Start with W101 on the target: a broad, flat tryptophan on a β-strand, with the lysines K98 and K99 just before it. What would you place against it? The target is bacterial [ribosomal protein bS18]-alanine N-acetyltransferase, the enzyme that acetylates the N-terminal alanine of ribosomal protein bS18.

Target sequence: MAEKPPARIRKFVVGDINKILEIEEQAFPKTPYTKETFLNYANRLPDTFIIVESGKDIIGYIIFDMSGHVHSTAVKTGYRKKGFGKKLFKHALMCVEKKLWLEVRSKNRAAIEFYKRMGMKIISTIPGYYGNDDALILVLNHKK

Around W101 the site offers a greasy strand edge (I122 to I126, with I137 and V139), a loop from P127 to Y130, and a helix carrying N40, Y41 and R44. The binder is a 79-residue helical miniprotein.

Starting binder sequence: NEELERLIREIKEFLRRRADDEDARKEYEAFTGSETIKDLREFLKDFMRMLRKYPPYDFPELWDIIIDLLIVIEKIEEQ

Predicted complex (target, then binder):
């Protein structure tokens, strides 16, 4: 079996949209971002909507801003725990000066475990933030 | 704590500059009425719930300040 091509980081382009939506539907089947939401992010945050790919396969994405707020990230089913999410996260961390932070549904155990492995700490809980769920606020301070 | 007071001033000033916005005016009044660290923490959580209704890329600097303040407050509450 041939080795898959090395992971590569690049900016999102509009031609990626359908593959991103496929990843999104698998990752967030109850509350997926819409096509419009992704295109709005691409318009407002073109430099920080980042793709990780291997060959022709789009494997995952991260959307963040330069203040360090991670808005969304997901990795294609079947490619999780293989370093692609870590690569996206490290890229975002290298782009920002102070910290990365995010909110996550308290019931999303898989995401919380991933963020903890990236070194993030839970600093607070916001009851009812999502209406039907609480948010955990996670932070990773940038250290030089 | 000088960092806490600086962050408080920045949030207060941000809200004051938007005084023509009814939501911002209500948050300013609630913020200035906070007398304890517990009151301030609850204010920030309410403020985050309100701010969430806007696209997050509209206020990245405000979110940064809010999170920095939340970090400080949560450390103080640890004792």
């Amino acid at each position: 079996m041939a080795e898959k091509p090395p992971a590569r980081i690049r900016k999102f382009v509009v031609g990626d949209i359908n593959k991103i939506l496929e990843i999104e539907e698998q990752a967030f089947p109850k509350t997926p971002y819409t096509k419009e939401t992704f295109l709005n992010y691409a318009n407002r945050l073109p430099d920080t909507f980042i793709i990780v790919e291997s060959g022709k396969d789009i494997i995952g994405y991260i959307i963040f801003d330069m203040s360090g707020h991670v808005h969304s990230t997901a990795v294609k089913t079947g490619y999780r725990k293989k370093g692609f999410g870590k690569k996206l996260f490290k890229h975002a961390l290298m782009c920002v000066e102070k910290k990365l932070w995010l909110e996550v549904r308290s019931k999303n155990r898989a995401a919380i475990e991933f963020y903890k492995r990236m070194g993030m700490k839970i600093i607070s809980t916001i009851p009812g933030y999502y209406g039907n769920d609480d948010a955990l606020i996670l932070v990773l301070n940038h250290k030089k | 704590n000088e960092e806490l007071e600086r962050l408080i001033r920045e949030i207060k000033e941000f809200l004051r500059r938007r005084a023509d916005d009814e939501d911002a005016r209500k948050e300013y009044e609630a913020f200035t009425g906070s007398e304890t660290i517990k009151d301030l923490r609850e204010f920030l959580k309410d403020f985050m719930r309100m701010l969430r209704k806007y696209p997050p890329y509209d206020f990245p600097e405000l979110w940064d300040i809010i999170i920095d303040l939340l970090i400080v407050i949560e450390k103080i509450e640890e004792q």

In the starting model, the binder's helix 4 sets W63 against W101, D64 and D68 against the lysines, and L70 against I123 and S124. Helix 3 brings K45, M48, R49 and R52 to the strand and the 127–130 loop, while Y57 and D58, in the loop between these helices, meet the target's R44. Every structure and every binding outcome here is computed, not measured. Each trial starts from the baseline, the best design so far.

## Trial 1: P56A, I67V, E74H

On the binder, P56 packs on the target's H71, I67 on K99 and W101, and E74 on S124, with a hydrogen bond. I'd be much obliged if you could tell me whether P56A, I67V and E74H together improve the binder's affinity for the target.

Result: No, affinity is predicted to drop, and by a large margin. The baseline stays. V67 keeps both of I67's contacts, and H74 moves to I123, hydrogen-bonding to its backbone. A56 loses H71, and nearby Y57 loses Y41, R44 and L45. That lost loop packing may explain the drop, but no single substitution can be blamed.

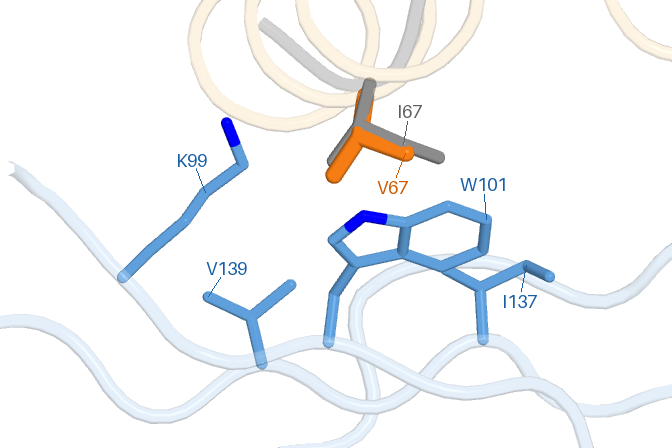
Close-up of I67V, with the old side chain gray, the new one orange and target residues K99, W101, I137 and V139 blue. Here and below, any dashes link polar atoms that lie close in one sampled model; the text follows the consensus of the predictions, so the two can differ.

## Trial 2: Y57F, E74D

Binder Y57 packs on the target's Y41, R44 and L45; E74 sits on S124. Can Y57F with E74D be regarded as beneficial for engagement of the target?

Result: No, the pair is predicted to be detrimental, and the baseline stands. F57 keeps all three packing contacts, and D74 forms a salt bridge with K121 and packs on I123. Yet D58 loses its salt bridge with R44, and L70 loses I123 and S124. Losing an opposite-charge pair and greasy packing plausibly outweighs the gains.

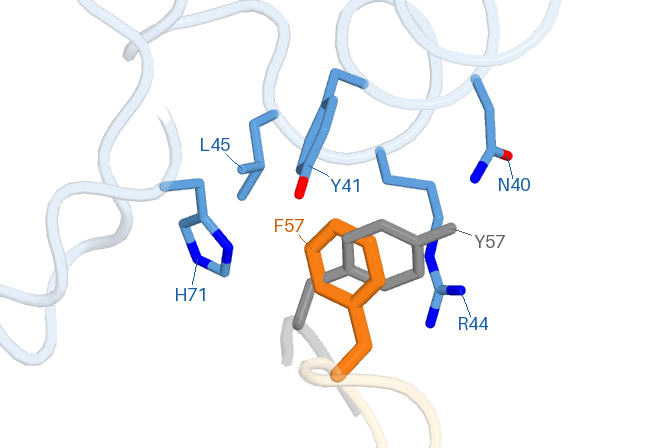
Close-up of Y57F beside target residues N40, Y41, R44, L45 and H71.

## Trial 3: R49K, Y57A, E74L

Binder R49 packs on I126 and hydrogen-bonds to the backbone of P127. Y57 and E74 have the contacts we have just met. Would you be so kind as to tell me whether the variant with R49K, Y57A and E74L binds more tightly or more loosely than the baseline?

Result: More loosely, the prediction says, so the baseline is unchanged. K49 and A57 make no lasting target contact, though L74 packs on I123. The whole pose moves, bringing binder R6 near K98, positive against positive. Alanine is probably too small to replace tyrosine's packing, but the three effects cannot be separated.

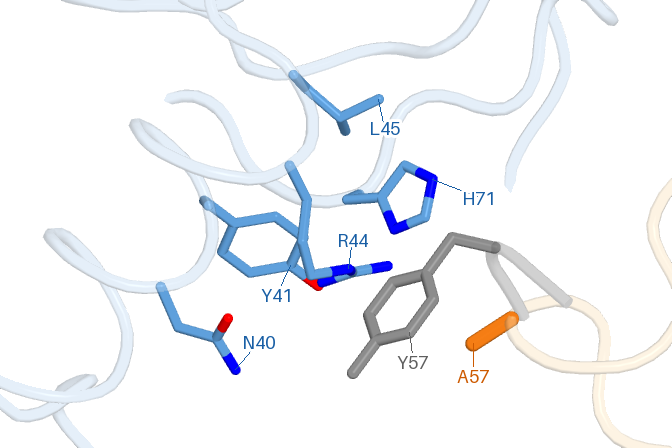
Close-up of Y57A beside target residues N40, Y41, R44, L45 and H71.

## Trial 4: R52P, W63I, E74M

Binder R52 packs on Y129 and Y130, W63 on W101, and E74 on S124. What's the binding outcome of R52P, W63I and E74M?

Result: A large predicted reduction; the baseline holds. The model no longer places the binder reliably, so new contacts cannot be read. Proline tends to break helices, and R52 lies in one, which may be part of the trouble.

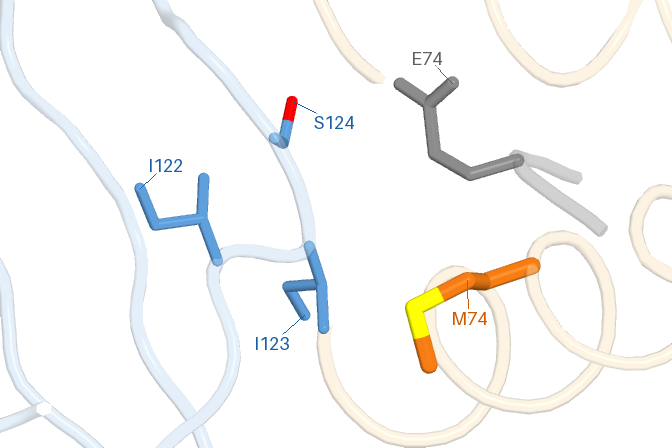
Close-up of E74M beside target residues I122, I123 and S124.

## Trial 5: R49L, Y57H

Here are R49, on I126 and the backbone of P127, and Y57, on Y41, R44 and L45, once more. I'd be much obliged if you could tell me whether R49L with Y57H improves affinity.

Result: No, affinity is predicted to drop, and the baseline remains. L49 packs on I126 and Y129, but its nonpolar side chain cannot hydrogen-bond to P127, a likely cost. H57 only grazes R44. K45 also loses T125 and I126, and R52 loses Y130, while R41 gains a hydrogen bond to the backbone of I123.

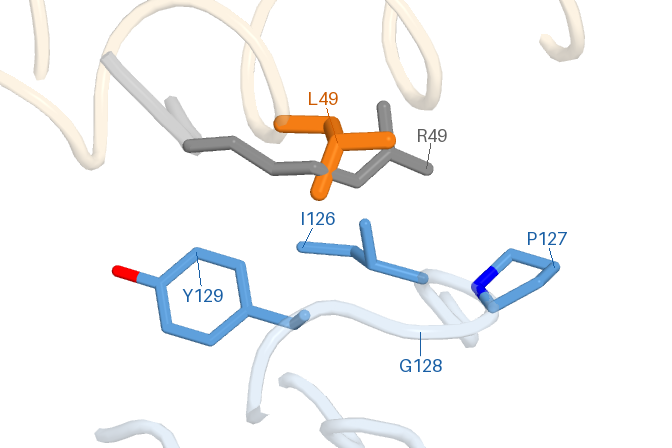
Close-up of R49L beside target residues I126, P127, G128 and Y129.

## Trial 6: F43H, P56A, I71E

Binder F43 has no lasting target contact, P56 packs on H71, and I71 packs on V139. Can F43H, P56A and I71E be regarded as beneficial for engagement of the target?

Result: Yes, the set is predicted to be beneficial, and it becomes the new baseline. E71 forms a salt bridge with K99, hydrogen-bonds to N141 and packs on I123. H43 and A56 touch nothing lasting. L70 gains I137, though R49 loses I126 and Y57 loses Y41 and R44. A negative charge beside a lysine is the likeliest help, but the trial does not isolate it.

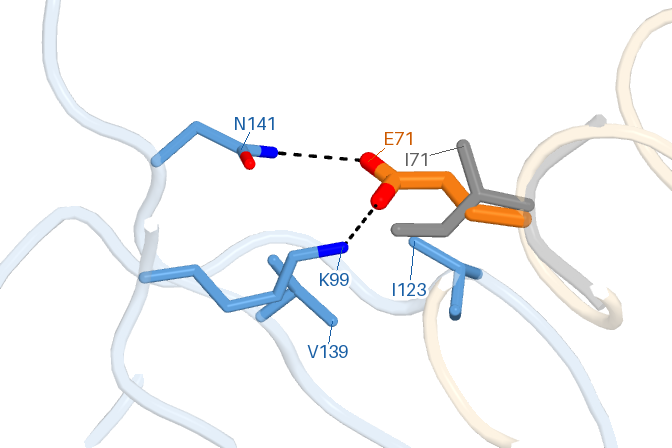
Close-up of I71E beside target residues K99, I123, V139 and N141.

## Trial 7: R52K, I67A, E74M

In the new baseline, R52 packs on Y129 and Y130, I67 on W101, and E74 on S124 with a hydrogen bond. Would you be so kind as to tell me whether R52K, I67A and E74M make the binder hold more tightly or more loosely?

Result: Far more loosely, by prediction, so the baseline is kept. Again the binder's placement cannot be trusted, and contacts say nothing useful. Alanine offers W101 much less surface than isoleucine, which may contribute.

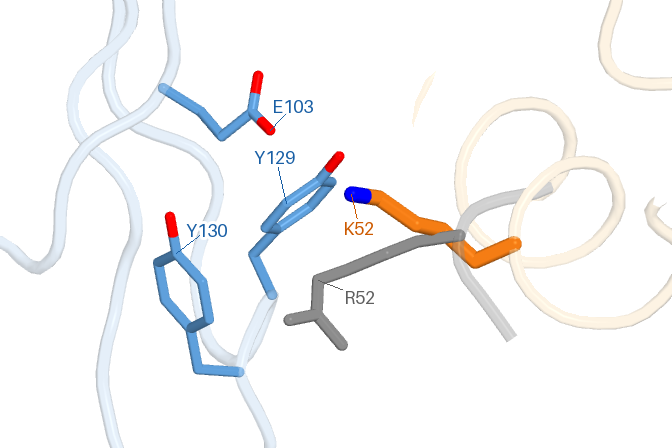
Close-up of R52K, the variant laid onto the earlier design's pose, beside target residues E103, Y129 and Y130.

## Trial 8: D64N, L70I, E74M

Binder D64 has a salt bridge with K98, L70 packs on I123, S124 and I137, and E74 sits on S124. What's the binding outcome of D64N, L70I and E74M?

Result: No meaningful shift is predicted, and the baseline is retained. N64 gives up the charge pair but packs on S67 and hydrogen-bonds to its backbone. I70 loses I137, and M74 packs on I123. Elsewhere, Y57 regains Y41 and R44 and R49 regains I126 but loses Y129, while K45 loses S124 and E71 loses I123. Gains and losses may simply offset.

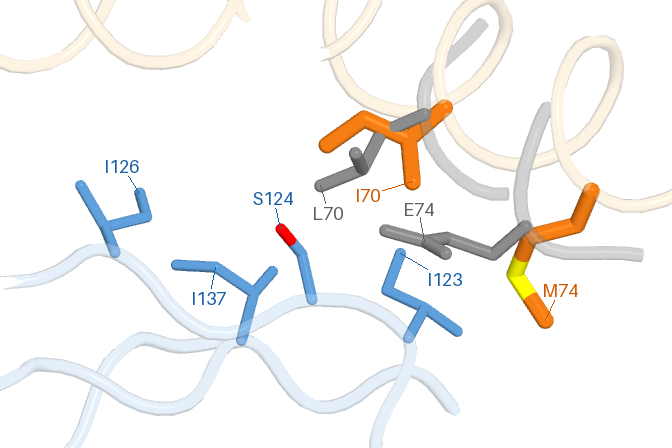
Close-up of L70I and E74M beside target residues I123, S124, I126 and I137.

## Trial 9: R49Q, P60L, D68E

Binder R49 packs on Y129 and hydrogen-bonds to the backbone of P127, P60 merely brushes D65 and S67, and D68 forms salt bridges with K98 and K99. I'd be much obliged if you could tell me whether R49Q, P60L and D68E improve affinity.

Result: No, affinity is predicted to drop sharply; the baseline survives. The pose shifts. Q49 packs on Y129 and hydrogen-bonds to its backbone, and L60 makes only glancing contacts. E68 keeps the negative charge but, one carbon longer, reaches neither lysine. Losing those salt bridges is a plausible cost, though not an isolated one.

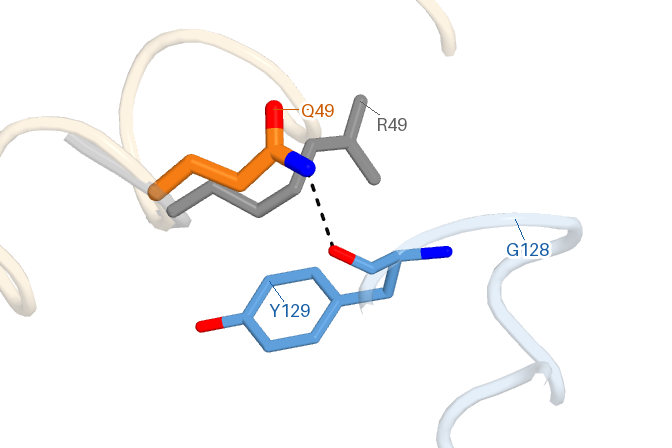
Close-up of R49Q, the old binder laid onto the new pose, beside target residues G128 and Y129.

## Trial 10: P60I, E74H

Binder P60 brushes D65 and S67; E74 packs on S124 and hydrogen-bonds to it. Can P60I with E74H be regarded as beneficial for engagement of the target?

Result: Yes, it is predicted to be beneficial, and this pair joins the baseline. I60 packs on D65, while H74 packs on I123 and hydrogen-bonds to its backbone. Y57 regains Y41 and R44, adding a hydrogen bond from its own backbone to R44; K45 loses S124. The fuller contact around R44 may help, but credit belongs to the pair.

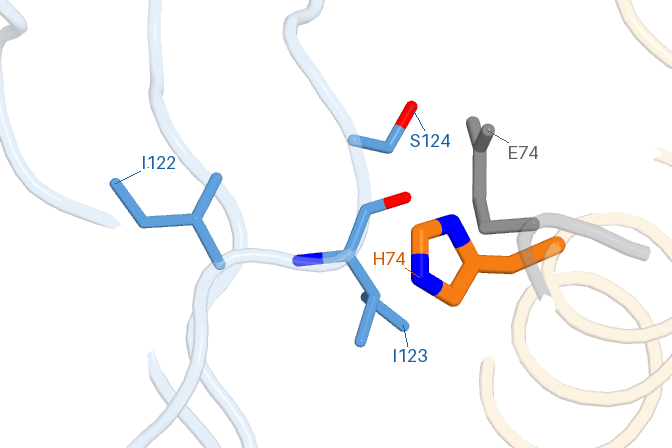
Close-up of E74H beside target residues I122, I123 and S124.

## Trial 11: F14E, V72A

Neither binder residue, F14 in helix 1 nor V72 in helix 4, has a lasting target contact. Would you be so kind as to tell me whether F14E with V72A binds more tightly or more loosely than the baseline?

Result: More loosely, according to the prediction, and the baseline stays put. The new residues touch nothing either; the only listed change is R49 losing Y129. Contacts explain little here. Perhaps these greasy residues support the binder's own fold.

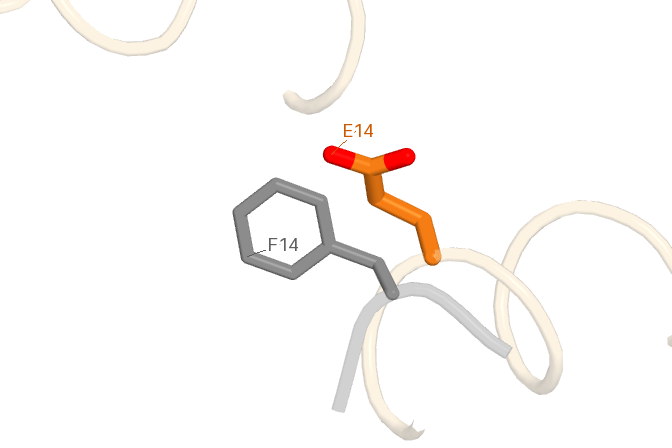
Close-up of F14E, with no target residue near enough to be drawn.

## Trial 12: W63R, I67V, K75E

Binder W63 and I67 both pack on W101; K75 has no lasting contact. What's the binding outcome of W63R, I67V and K75E?

Result: A predicted reduction, leaving the baseline in place. R63 still packs on W101, V67 packs on W101 and I137, and E75 touches nothing lasting. M48 trades I137 for W101, R49 loses Y129 and L70 loses I123, although A56 gains H71 and D64 gains K99. Arginine lacks tryptophan's aromatic surface, a possible reason for the loss.

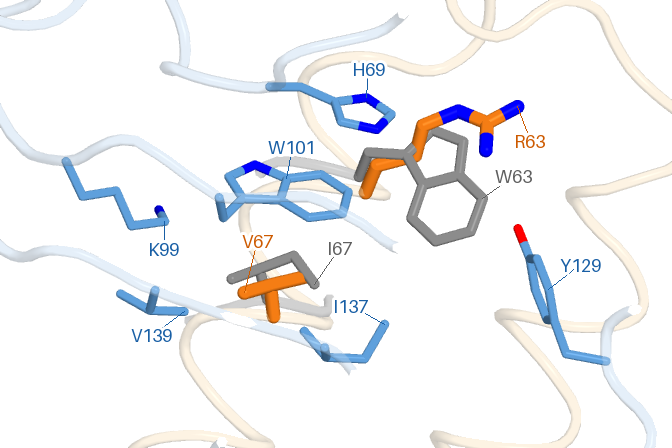
Close-up of I67V and W63R beside target residues H69, K99, W101, Y129, I137 and V139.

## Trial 13: D64S, I67V

Binder D64 packs on S67 and pairs with K98; I67 packs on W101. I'd be much obliged if you could tell me whether D64S with I67V improves affinity.

Result: No, affinity is predicted to drop, and the baseline is untouched. V67 keeps W101, but S64 only skims S67 and W101. D68 loses K98, and L70 loses I123. Serine carries no charge to offer the lysine, a likely part of the cost.

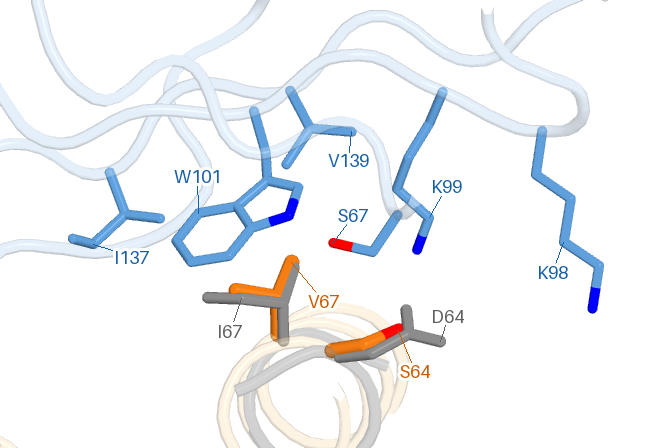
Close-up of I67V and D64S beside target residues S67, K98, K99, W101, I137 and V139.

## Trial 14: R18A, F59Y, W63R

Binder R18 and F59 have no lasting target contact; W63 packs on W101. Can R18A, F59Y and W63R be regarded as beneficial for engagement of the target?

Result: No, the set is predicted to be detrimental, and the baseline persists. A18 and Y59 stay off the target, and R63 packs on W101. As in trial 12, M48 swaps I137 for W101, R49 loses Y129, L70 loses I123 and A56 gains H71. R52 now also lies near R105, where like charges probably repel.

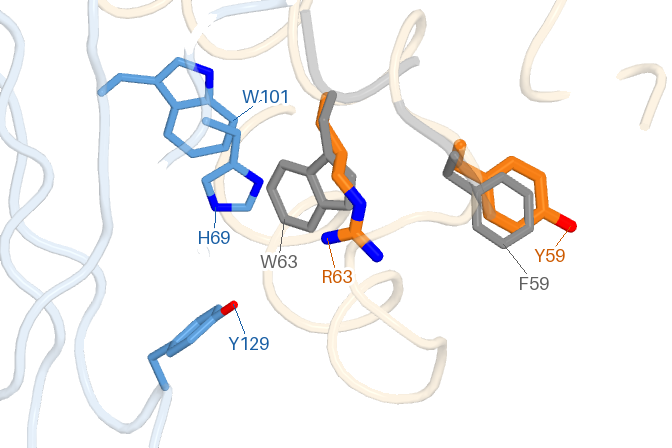
Close-up of W63R and F59Y beside target residues H69, W101 and Y129.

## Trial 15: R49M, D58Q

Binder R49 packs on I126 and Y129 and hydrogen-bonds to the backbone of P127; D58 forms a salt bridge with R44. Would you be so kind as to tell me whether R49M with D58Q binds more tightly or more loosely?

Result: More loosely, in the model's estimate, so the baseline carries on. M49 packs on G128 and Y129 without the hydrogen bond, and Q58 has no lasting contact. L70 loses I123. Both substitutions remove a positive or negative charge, and with them polar links to the target, which probably hurts.

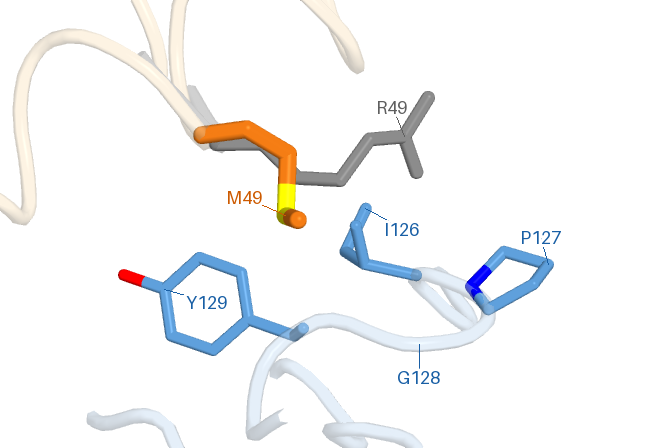
Close-up of R49M beside target residues I126, P127, G128 and Y129.

## Trial 16: I37V, W63R, I67V

Binder I37 has no lasting target contact; W63 and I67 pack on W101. What's the binding outcome of I37V, W63R and I67V?

Result: A predicted reduction; the baseline does not change. V37 stays clear of the target, while R63 and V67 still pack on W101. The side effects match trial 14: M48, R49 and L70 lose the same contacts, and R52 nears R105. Touching W101 is evidently not enough; the lost tryptophan surface may matter.

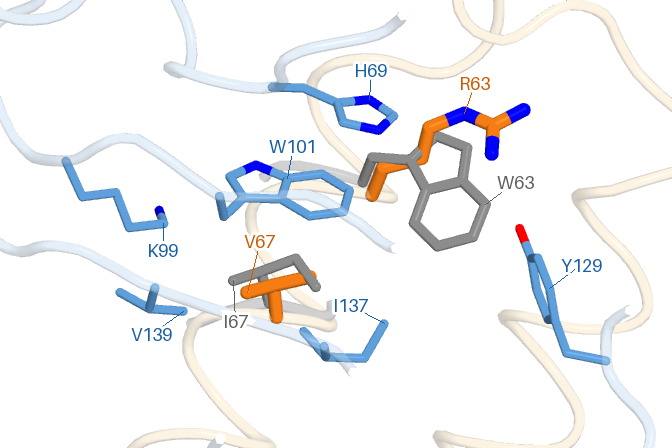
Close-up of I67V and W63R beside target residues H69, K99, W101, Y129, I137 and V139.

## What this target wants from a binder

The best design overall is the one from trial 10, predicted to bind far better than the start. It carries F43H, P56A, P60I, I71E and E74H.

Final binder sequence: NEELERLIREIKEFLRRRADDEDARKEYEAFTGSETIKDLREHLKDFMRMLRKYPAYDFIELWDIIIDLLEVIHKIEEQ

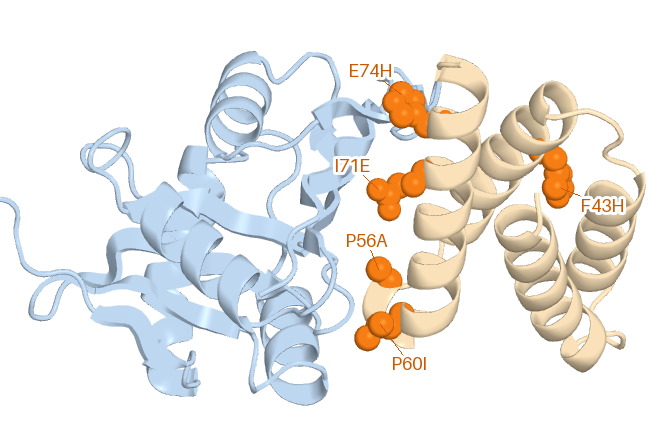
The whole final complex, target pale blue and binder pale orange, with the side chains that differ from the start as orange spheres.

What do the predictions favor? Opposite W101, an aromatic at 63: every set with isoleucine or arginine there does worse. Keep isoleucine at 67, with some doubt, since valine holds the contact yet appears only in losing sets. Near K98 and K99, favor acids: D68, E71 and D64, although asparagine at 64 is tolerated in one mixed trial.

Along the strand, favor greasy side chains at 48 and 70, where isoleucine at 70 also appears in the neutral set. Toward the 127–130 loop, keep arginine at 49 and 52; lysine, leucine, glutamine and methionine at 49 all fall in losing sets, as do proline and lysine at 52. Around R44, keep Y57 and D58, since phenylalanine, alanine and histidine at 57 fare no better.

Position 74 depends on its company: histidine sits in one losing set and one winning set. Avoid shrinking side chains that pack, discarding charges that pair, and disturbing greasy residues merely because they miss the target. Nearly all these lessons come from combined substitutions, so treat each as a lead to test alone.